The starting design was an 88-residue minibinder that sat with its second and third helices, and the loop between them, against the glutaredoxin domain of monothiol glutaredoxin-S11 from Oryza sativa subsp. japonica. All structures and outcomes described here were computed, not measured.

Target sequence: EDRLKALISSAPVMLFMKGTPDAPRCGFSSKVVNALKQAGVSFGAFDILSDEEVRQGLKTYSNWPTFPQLYYKSELIGGCDIVLELEKSGELKSTLSE

Starting binder sequence: SNNLTPAEKKEEKEERKELIKLIKKMIKEFKKIIKEKTDKDLIKMLKDYIDRLNDILEVVEKINLKNLRYFLEFVKRMRKKGLRKAYN

In silico complex, binder last:
Amino acid sequence: EDRLKALISSAPVMLFMKGTPDAPRCGFSSKVVNALKQAGVSFGAFDILSDEEVRQGLKTYSNWPTFPQLYYKSELIGGCDIVLELEKSGELKSTLSE
Amino acid sequence: SNNLTPAEKKEEKEERKELIKLIKKMIKEFKKIIKEKTDKDLIKMLKDYIDRLNDILEVVEKINLKNLRYFLEFVKRMRKKGLRKAYN
Repeated sequence: EDRLKALISSAPVMLFMKGTPDAPRCGFSSKVVNALKQAGVSFGAFDILSDEEVRQGLKTYSNWPTFPQLYYKSELIGGCDIVLELEKSGELKSTLSE
Repeated sequence: SNNLTPAEKKEEKEERKELIKLIKKMIKEFKKIIKEKTDKDLIKMLKDYIDRLNDILEVVEKINLKNLRYFLEFVKRMRKKGLRKAYN
């Protein structure tokens, strides 16, 4: 749990995804990467496929079983659907800039 | 946690059972569509859907009542979209 908190806080906007931003391994992770890039938001990323302990730990830590998971200032914003909803409403950058 | 009322515990058990049953049904449905169809974009989408369904199933026993309700609606929307794309 301390390791998970450290990863979550390692950047103000932190994305846990399948694959990397340059090589997403899932369409849902790809969509979140694209939304963040289009909003001009800098973000850290962690490929949960590279670390099964982190993958499983995040599901229970956040009580959110799916990926991607997007955190802002160590608080879970949500997964792909929530990020895309914020994008559609024009709120994504403002949500992640405070 | 153990802070649920008796009514909430009953609801949690029923919604967890419903979610598990629906996920298993959807995985079977999507696998059947993947065998029937040749549209590569559809097949990739459905494989991504199955992967997400398995993510939920792996920890379904640990999801709290609030998130159970969210994910039950989440998978219902996923099923509707998947079937629409496959057959419409």

On the binder's second helix, Asp48, Tyr49 and Arg52 gathered around target Phe28, while Asp51, Asp55 and Glu58 faced a basic patch formed by target Lys18, Arg55 and Lys59. Binder Ile56, Val59, Ile63, Tyr70 and Phe71 covered the target loop running from Trp64 to Thr66. Next to them, binder Lys62, Asn64 and Asn67 hydrogen-bonded to target Asn63. Each round made one replacement in the incumbent, the best design up to that point.

Round 1 changed binder valine 59 to isoleucine, which the model indicated greatly strengthened the interface. Both residues lay against target Lys59 and Pro65, so the extra carbon may have filled that space more snugly. Binder Phe71 also reached target Thr66, while binder Asp48 left target Phe28. This variant became the incumbent.

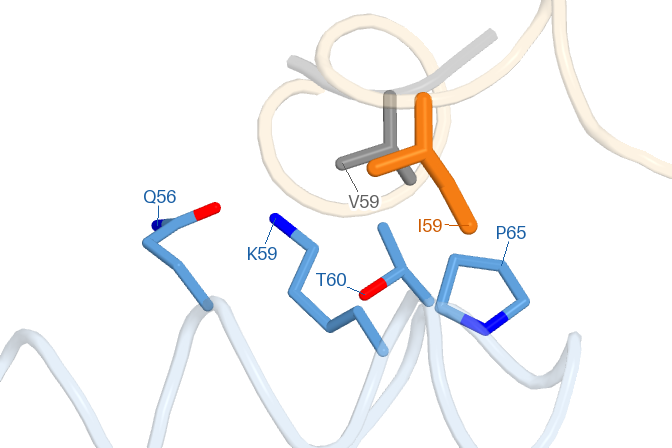
Valine 59 (old side chain, gray) to isoleucine (new, orange), with target Gln56, Lys59, Thr60 and Pro65 in blue. Throughout, dashed lines are the polar contacts of just the one model drawn; the text goes by what most predictions agree on, which may be fewer bonds.

Round 2 changed isoleucine 63, in the binder's loop, to histidine, giving predicted binding far inferior to the incumbent's. Histidine met target Thr60 instead of Pro65. Binder Lys62 and Asn64 lost their hydrogen bonds to target Asn63, and new contacts, including a backbone bond from binder Lys66 to that asparagine, apparently did not compensate.

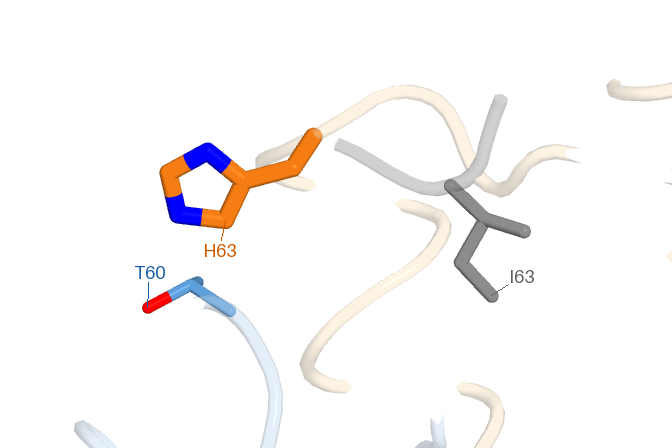
Isoleucine 63 to histidine beside target Thr60, with the old binder superimposed on the new pose.

Round 3 changed binder isoleucine 63 to methionine and was predicted to leave a much poorer binder. Although hydrophobic, methionine only grazed target Pro65, and the same hydrogen bonds to target Asn63 disappeared. A flexible, unbranched chain may have been unable to hold the binder's loop in place.

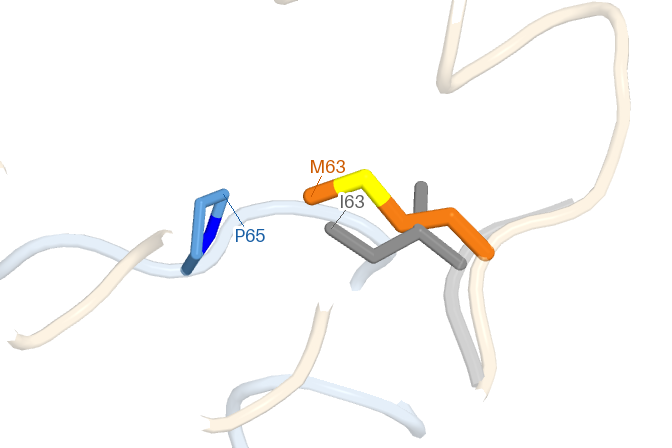
Isoleucine 63 to methionine beside target Pro65, with the old binder superimposed on the new pose.

In round 4, binder isoleucine 63 was changed to threonine, and much predicted affinity was lost as a result. Threonine is branched but smaller and more polar, and it kept no lasting contact with the target. Binder Lys62 and Asn64 again lost their bonds to target Asn63, suggesting that these depended on nonpolar support at target Pro65.

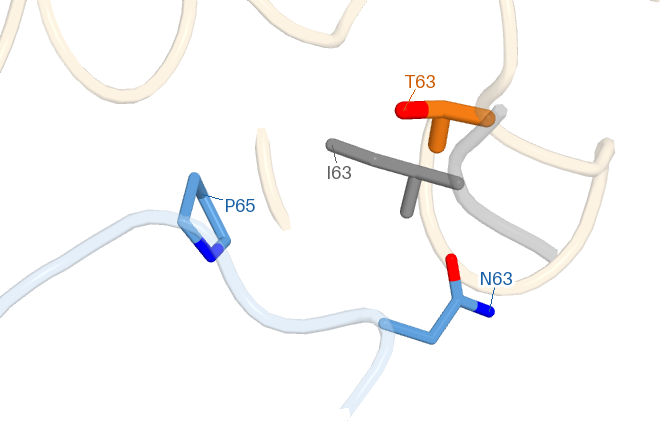
Isoleucine 63 to threonine, with target Asn63 and Pro65.

Round 5 changed binder isoleucine 63 to leucine, which essentially left modelled binding as it was. Leucine rested against target Pro65 and Asn63, and the loop's hydrogen bonds survived, although binder Asn64 fitted less closely to target Asn63. A branched hydrocarbon of this size seemed to suit the site. The incumbent kept Ile63.

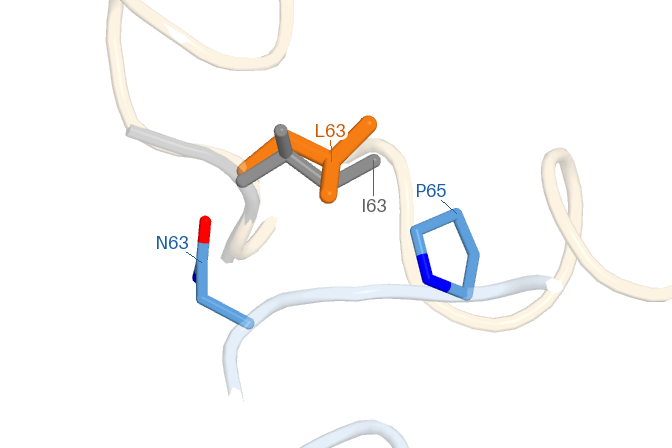
Isoleucine 63 to leucine, with target Asn63 and Pro65.

Round 6 changed phenylalanine 71, on the binder's third helix, to threonine, and according to the model this severely weakened the interface. The ring had spanned target Trp64, Pro65 and Thr66, whereas threonine scarcely reached Trp64. The binder's loop also lost its contact with target Pro65 and backbone bonds to target Asn63, so the ring probably steadied its neighbours as well.

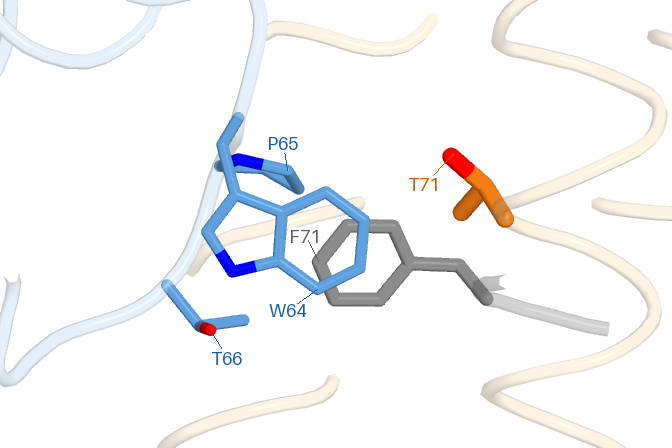
Phenylalanine 71 to threonine, with target Trp64, Pro65 and Thr66.

Round 7 changed binder valine 75 to serine, making the design superior to the incumbent in predicted binding. Neither residue at this third-helix position engaged the target consistently, and the contacts did not explain the gain. Ser75 was carried forward alongside Ile59.

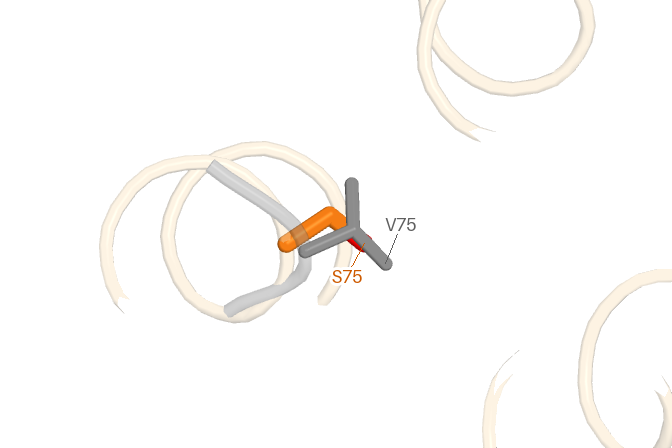
Valine 75 to serine, with no target residue near enough to be drawn.

Round 8 changed binder lysine 44 to threonine and was predicted to leave binding about unchanged. The lysine, on the second helix, had only brushed target Arg25 and Gly27, so threonine probably gave up little by falling out of contact. The replacement was not retained.

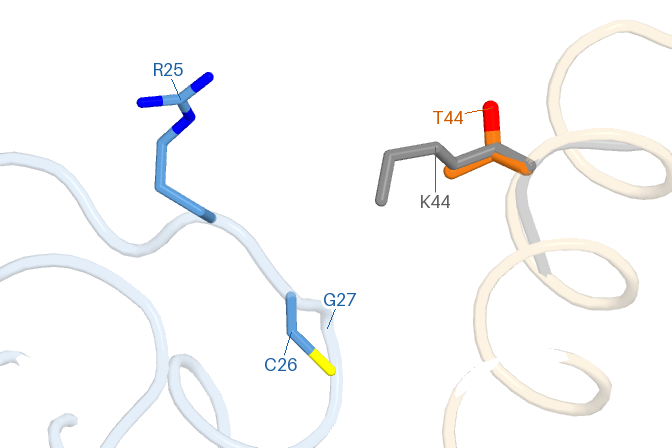
Lysine 44 to threonine, with target Arg25, Cys26 and Gly27.

In round 9, changing binder aspartate 55 to leucine resulted in a large loss of predicted affinity. The aspartate had formed salt bridges with target Lys18, Arg55 and Lys59, and with leucine the binder could not be placed reliably on the target. A hydrocarbon offers nothing to balance those clustered positive charges, which was the likely cause.

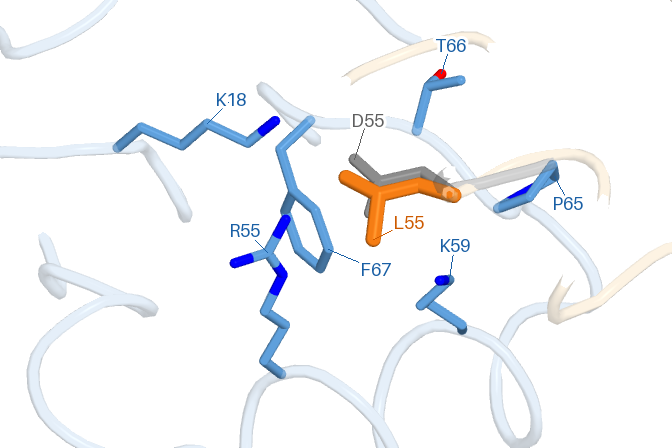
Aspartate 55 to leucine, overlaid on the earlier pose near target Lys18, Arg55 and Lys59.

Round 10 changed binder isoleucine 59 to arginine, and the effect was to reduce computed binding sharply. Arginine still touched target Lys59 and Pro65 and added hydrogen bonds to target Gln56 and Thr60. However, binder Asp51 lost a salt bridge to target Arg55, binder Asp55 its backbone bond to target Lys59, and binder Ile56 its contact with target Pro65. A long cation beside the basic patch seemed to disturb more than its new bonds repaid.

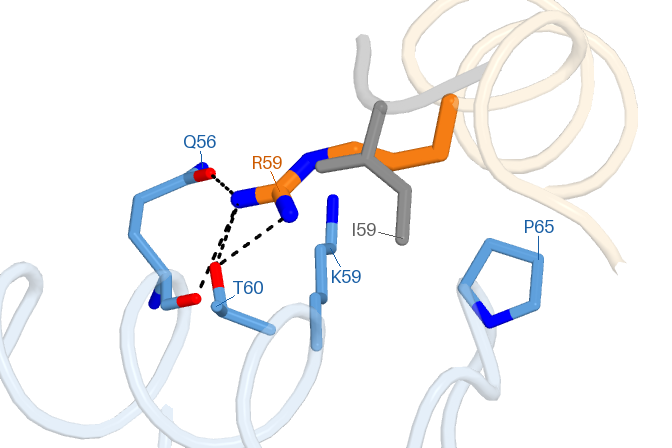
Isoleucine 59 to arginine, with target Gln56, Lys59, Thr60 and Pro65.

Round 11 changed binder aspartate 55 to methionine, for which the model reported a much weaker interface. As with leucine, no dependable binding arrangement emerged. Greater reach and flexibility apparently could not stand in for the carboxylate's salt bridges.

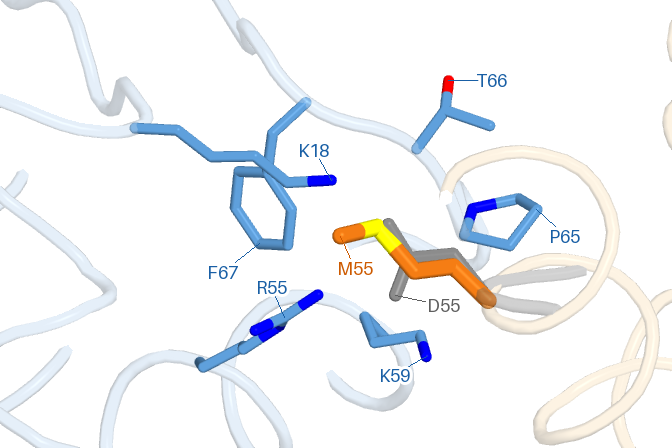
Aspartate 55 to methionine, overlaid on the earlier pose near target Lys18, Arg55 and Lys59.

Round 12 changed binder glutamate 58 to aspartate, putting expected binding on par with the incumbent's. The shorter acid preserved both the hydrogen bond to target Gln56 and the salt bridge to target Lys59, though binder Asp55 lost its backbone bond to that lysine. Either length of acid appeared adequate, and Glu58 stayed.

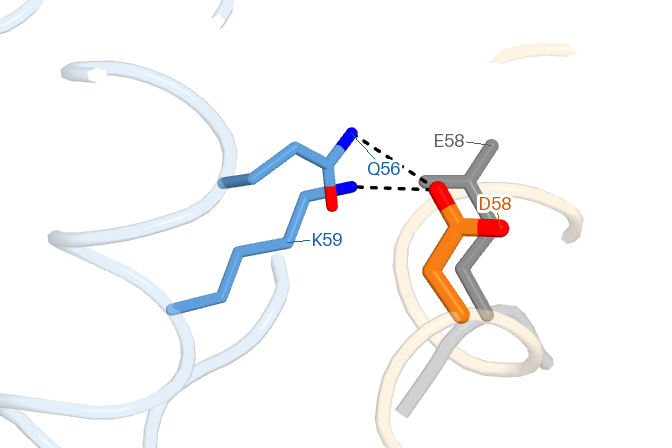
Glutamate 58 to aspartate, with target Gln56 and Lys59.

Round 13 changed binder phenylalanine 74 to glutamate and was predicted to yield a better binder. On the third helix, a ring lying against target Asp81 gave way to a negative charge near that same acid, ordinarily an unfavorable pairing. Elsewhere, binder Arg52 settled against target Thr66 and gained hydrogen bonds to it and to the backbone of target Phe67. These indirect gains may have outweighed the repulsion. Glu74 joined the incumbent.

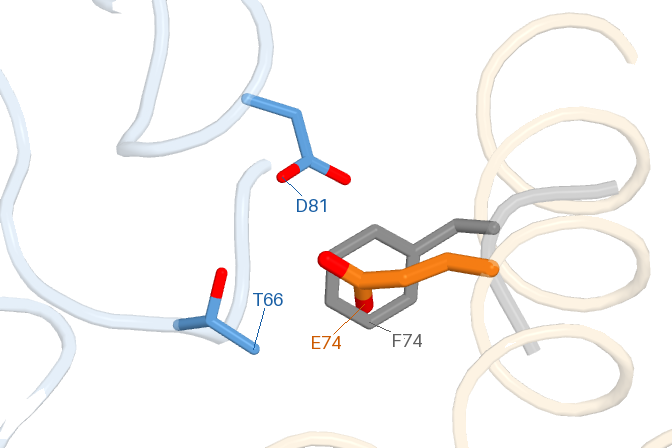
Phenylalanine 74 to glutamate, with target Thr66 and Asp81.

In round 14, binder arginine 52 was changed to tyrosine, and predicted affinity was neither clearly gained nor lost. Tyrosine stayed against target Phe28 and Thr66 but lacked the arginine's hydrogen bonds. New contacts from binder Tyr70, Glu74 and Met78, to target Ile82, Asp81 and Phe28 respectively, may have made up the difference. Arg52 was kept.

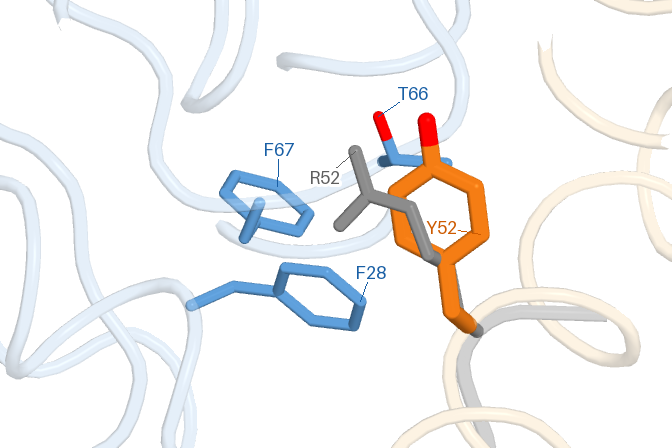
Arginine 52 to tyrosine, with target Phe28, Thr66 and Phe67.

Round 15 changed binder isoleucine 63 to leucine, now in the presence of Ser75 and Glu74, and in effect left predicted binding where it stood. Leucine again maintained the contact with target Pro65 and added one with target Asn63, supporting the view that the two isomers were interchangeable here. Ile63 remained.

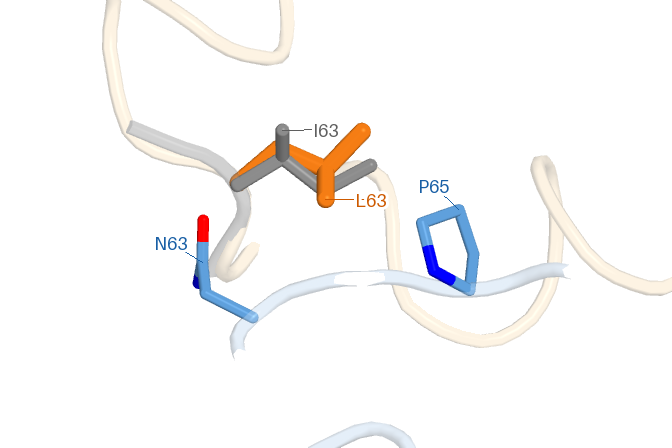
Isoleucine 63 to leucine, beside target Asn63 and Pro65.

Round 16 changed binder isoleucine 56 to tyrosine, which in the model greatly weakened the interface. Tyrosine met target Pro65 and Thr66 just as isoleucine had, but binder Phe71 lost touch with target Thr66. The larger ring may have crowded the nonpolar cluster, although so modest a change in contacts explained the drop only in part.

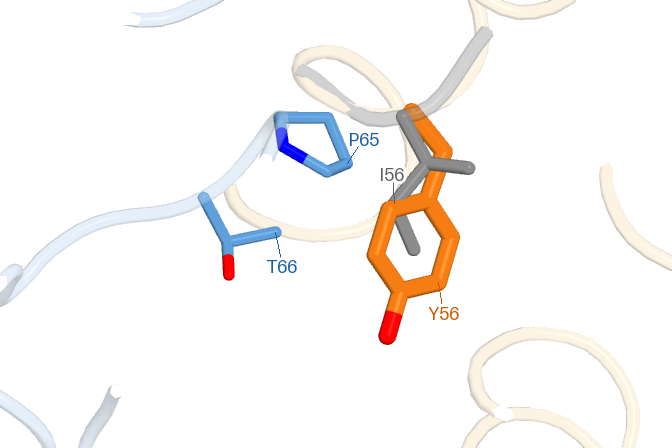
Isoleucine 56 to tyrosine, with target Pro65 and Thr66.

Round 17 changed binder arginine 77 to lysine, leaving the design level with the incumbent in computed binding. The arginine, on the third helix, had formed a salt bridge with target Asp81, whereas lysine found no regular partner on the target. That bridge therefore seemed to contribute little. The incumbent was unchanged.

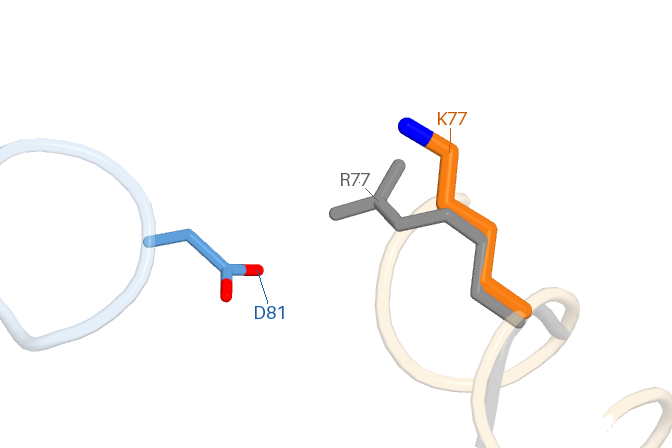
Arginine 77 to lysine, with target Asp81.

Round 18 changed binder aspartate 55 to serine and was predicted to produce a far poorer binder. The model reached no trustworthy placement on the target. Serine is polar but cannot form salt bridges with the basic patch, and its failure, together with those of leucine and methionine, pointed to the missing charge as the common cause.

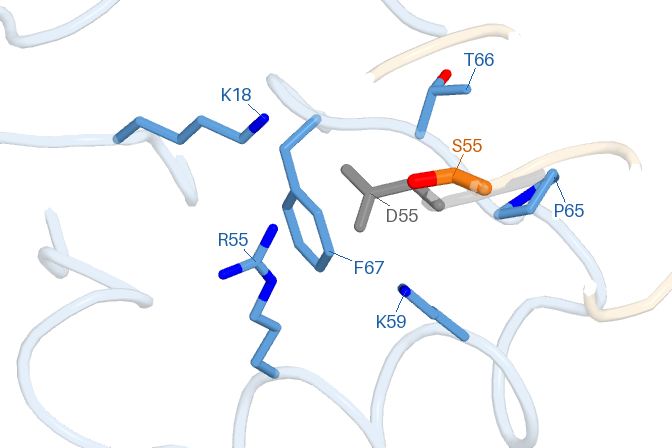
Aspartate 55 to serine, overlaid on the earlier pose near target Lys18, Arg55 and Lys59.

In round 19, changing binder methionine 78 to isoleucine brought no appreciable gain or loss of predicted affinity. Both side chains made only glancing contact with target Phe28 from the third helix, consistent with a peripheral role. Met78 was retained.

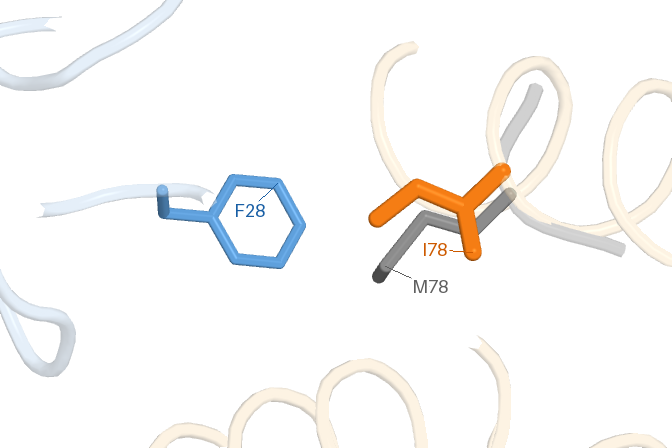
Methionine 78 to isoleucine, with target Phe28.

The best design overall was the incumbent from round 13, which combined valine 59 to isoleucine, valine 75 to serine and phenylalanine 74 to glutamate. It was predicted to bind far better than the start, and its interface was modelled with confidence.

Final binder sequence: SNNLTPAEKKEEKEERKELIKLIKKMIKEFKKIIKEKTDKDLIKMLKDYIDRLNDILEIVEKINLKNLRYFLEESKRMRKKGLRKAYN

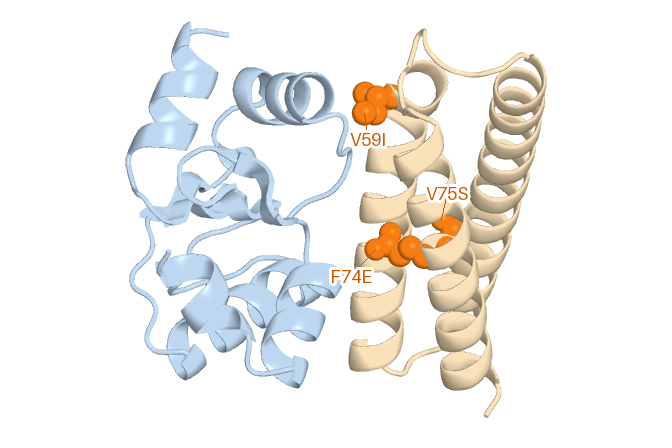
The whole final complex, with the target pale blue, the binder pale orange and side chains that differ from the start as orange spheres.

Taken together, the predictions favored a binder that paired a negative charge at the target's basic patch with a closely fitted nonpolar surface around target Pro65. Binder Asp55 supplied the charge, and every neutral replacement tried there was heavily penalized. The nonpolar surface called for isoleucine at binder positions 56 and 59, isoleucine or leucine at 63, and the ring of Phe71, with the last two positions apparently supporting the loop's hydrogen bonds to target Asn63.

Elsewhere on the binder the predictions were more permissive, accepting either acid at 58, arginine or tyrosine at 52, and the replacements tried at 44, 77 and 78. They preferred Ser75 and Glu74, though neither showed a favorable target contact of its own. The changes they argued against were removing the charge at 55, placing bulky tyrosine at 56 or arginine at 59, shrinking 71 to threonine, and using polar or unbranched side chains at 63.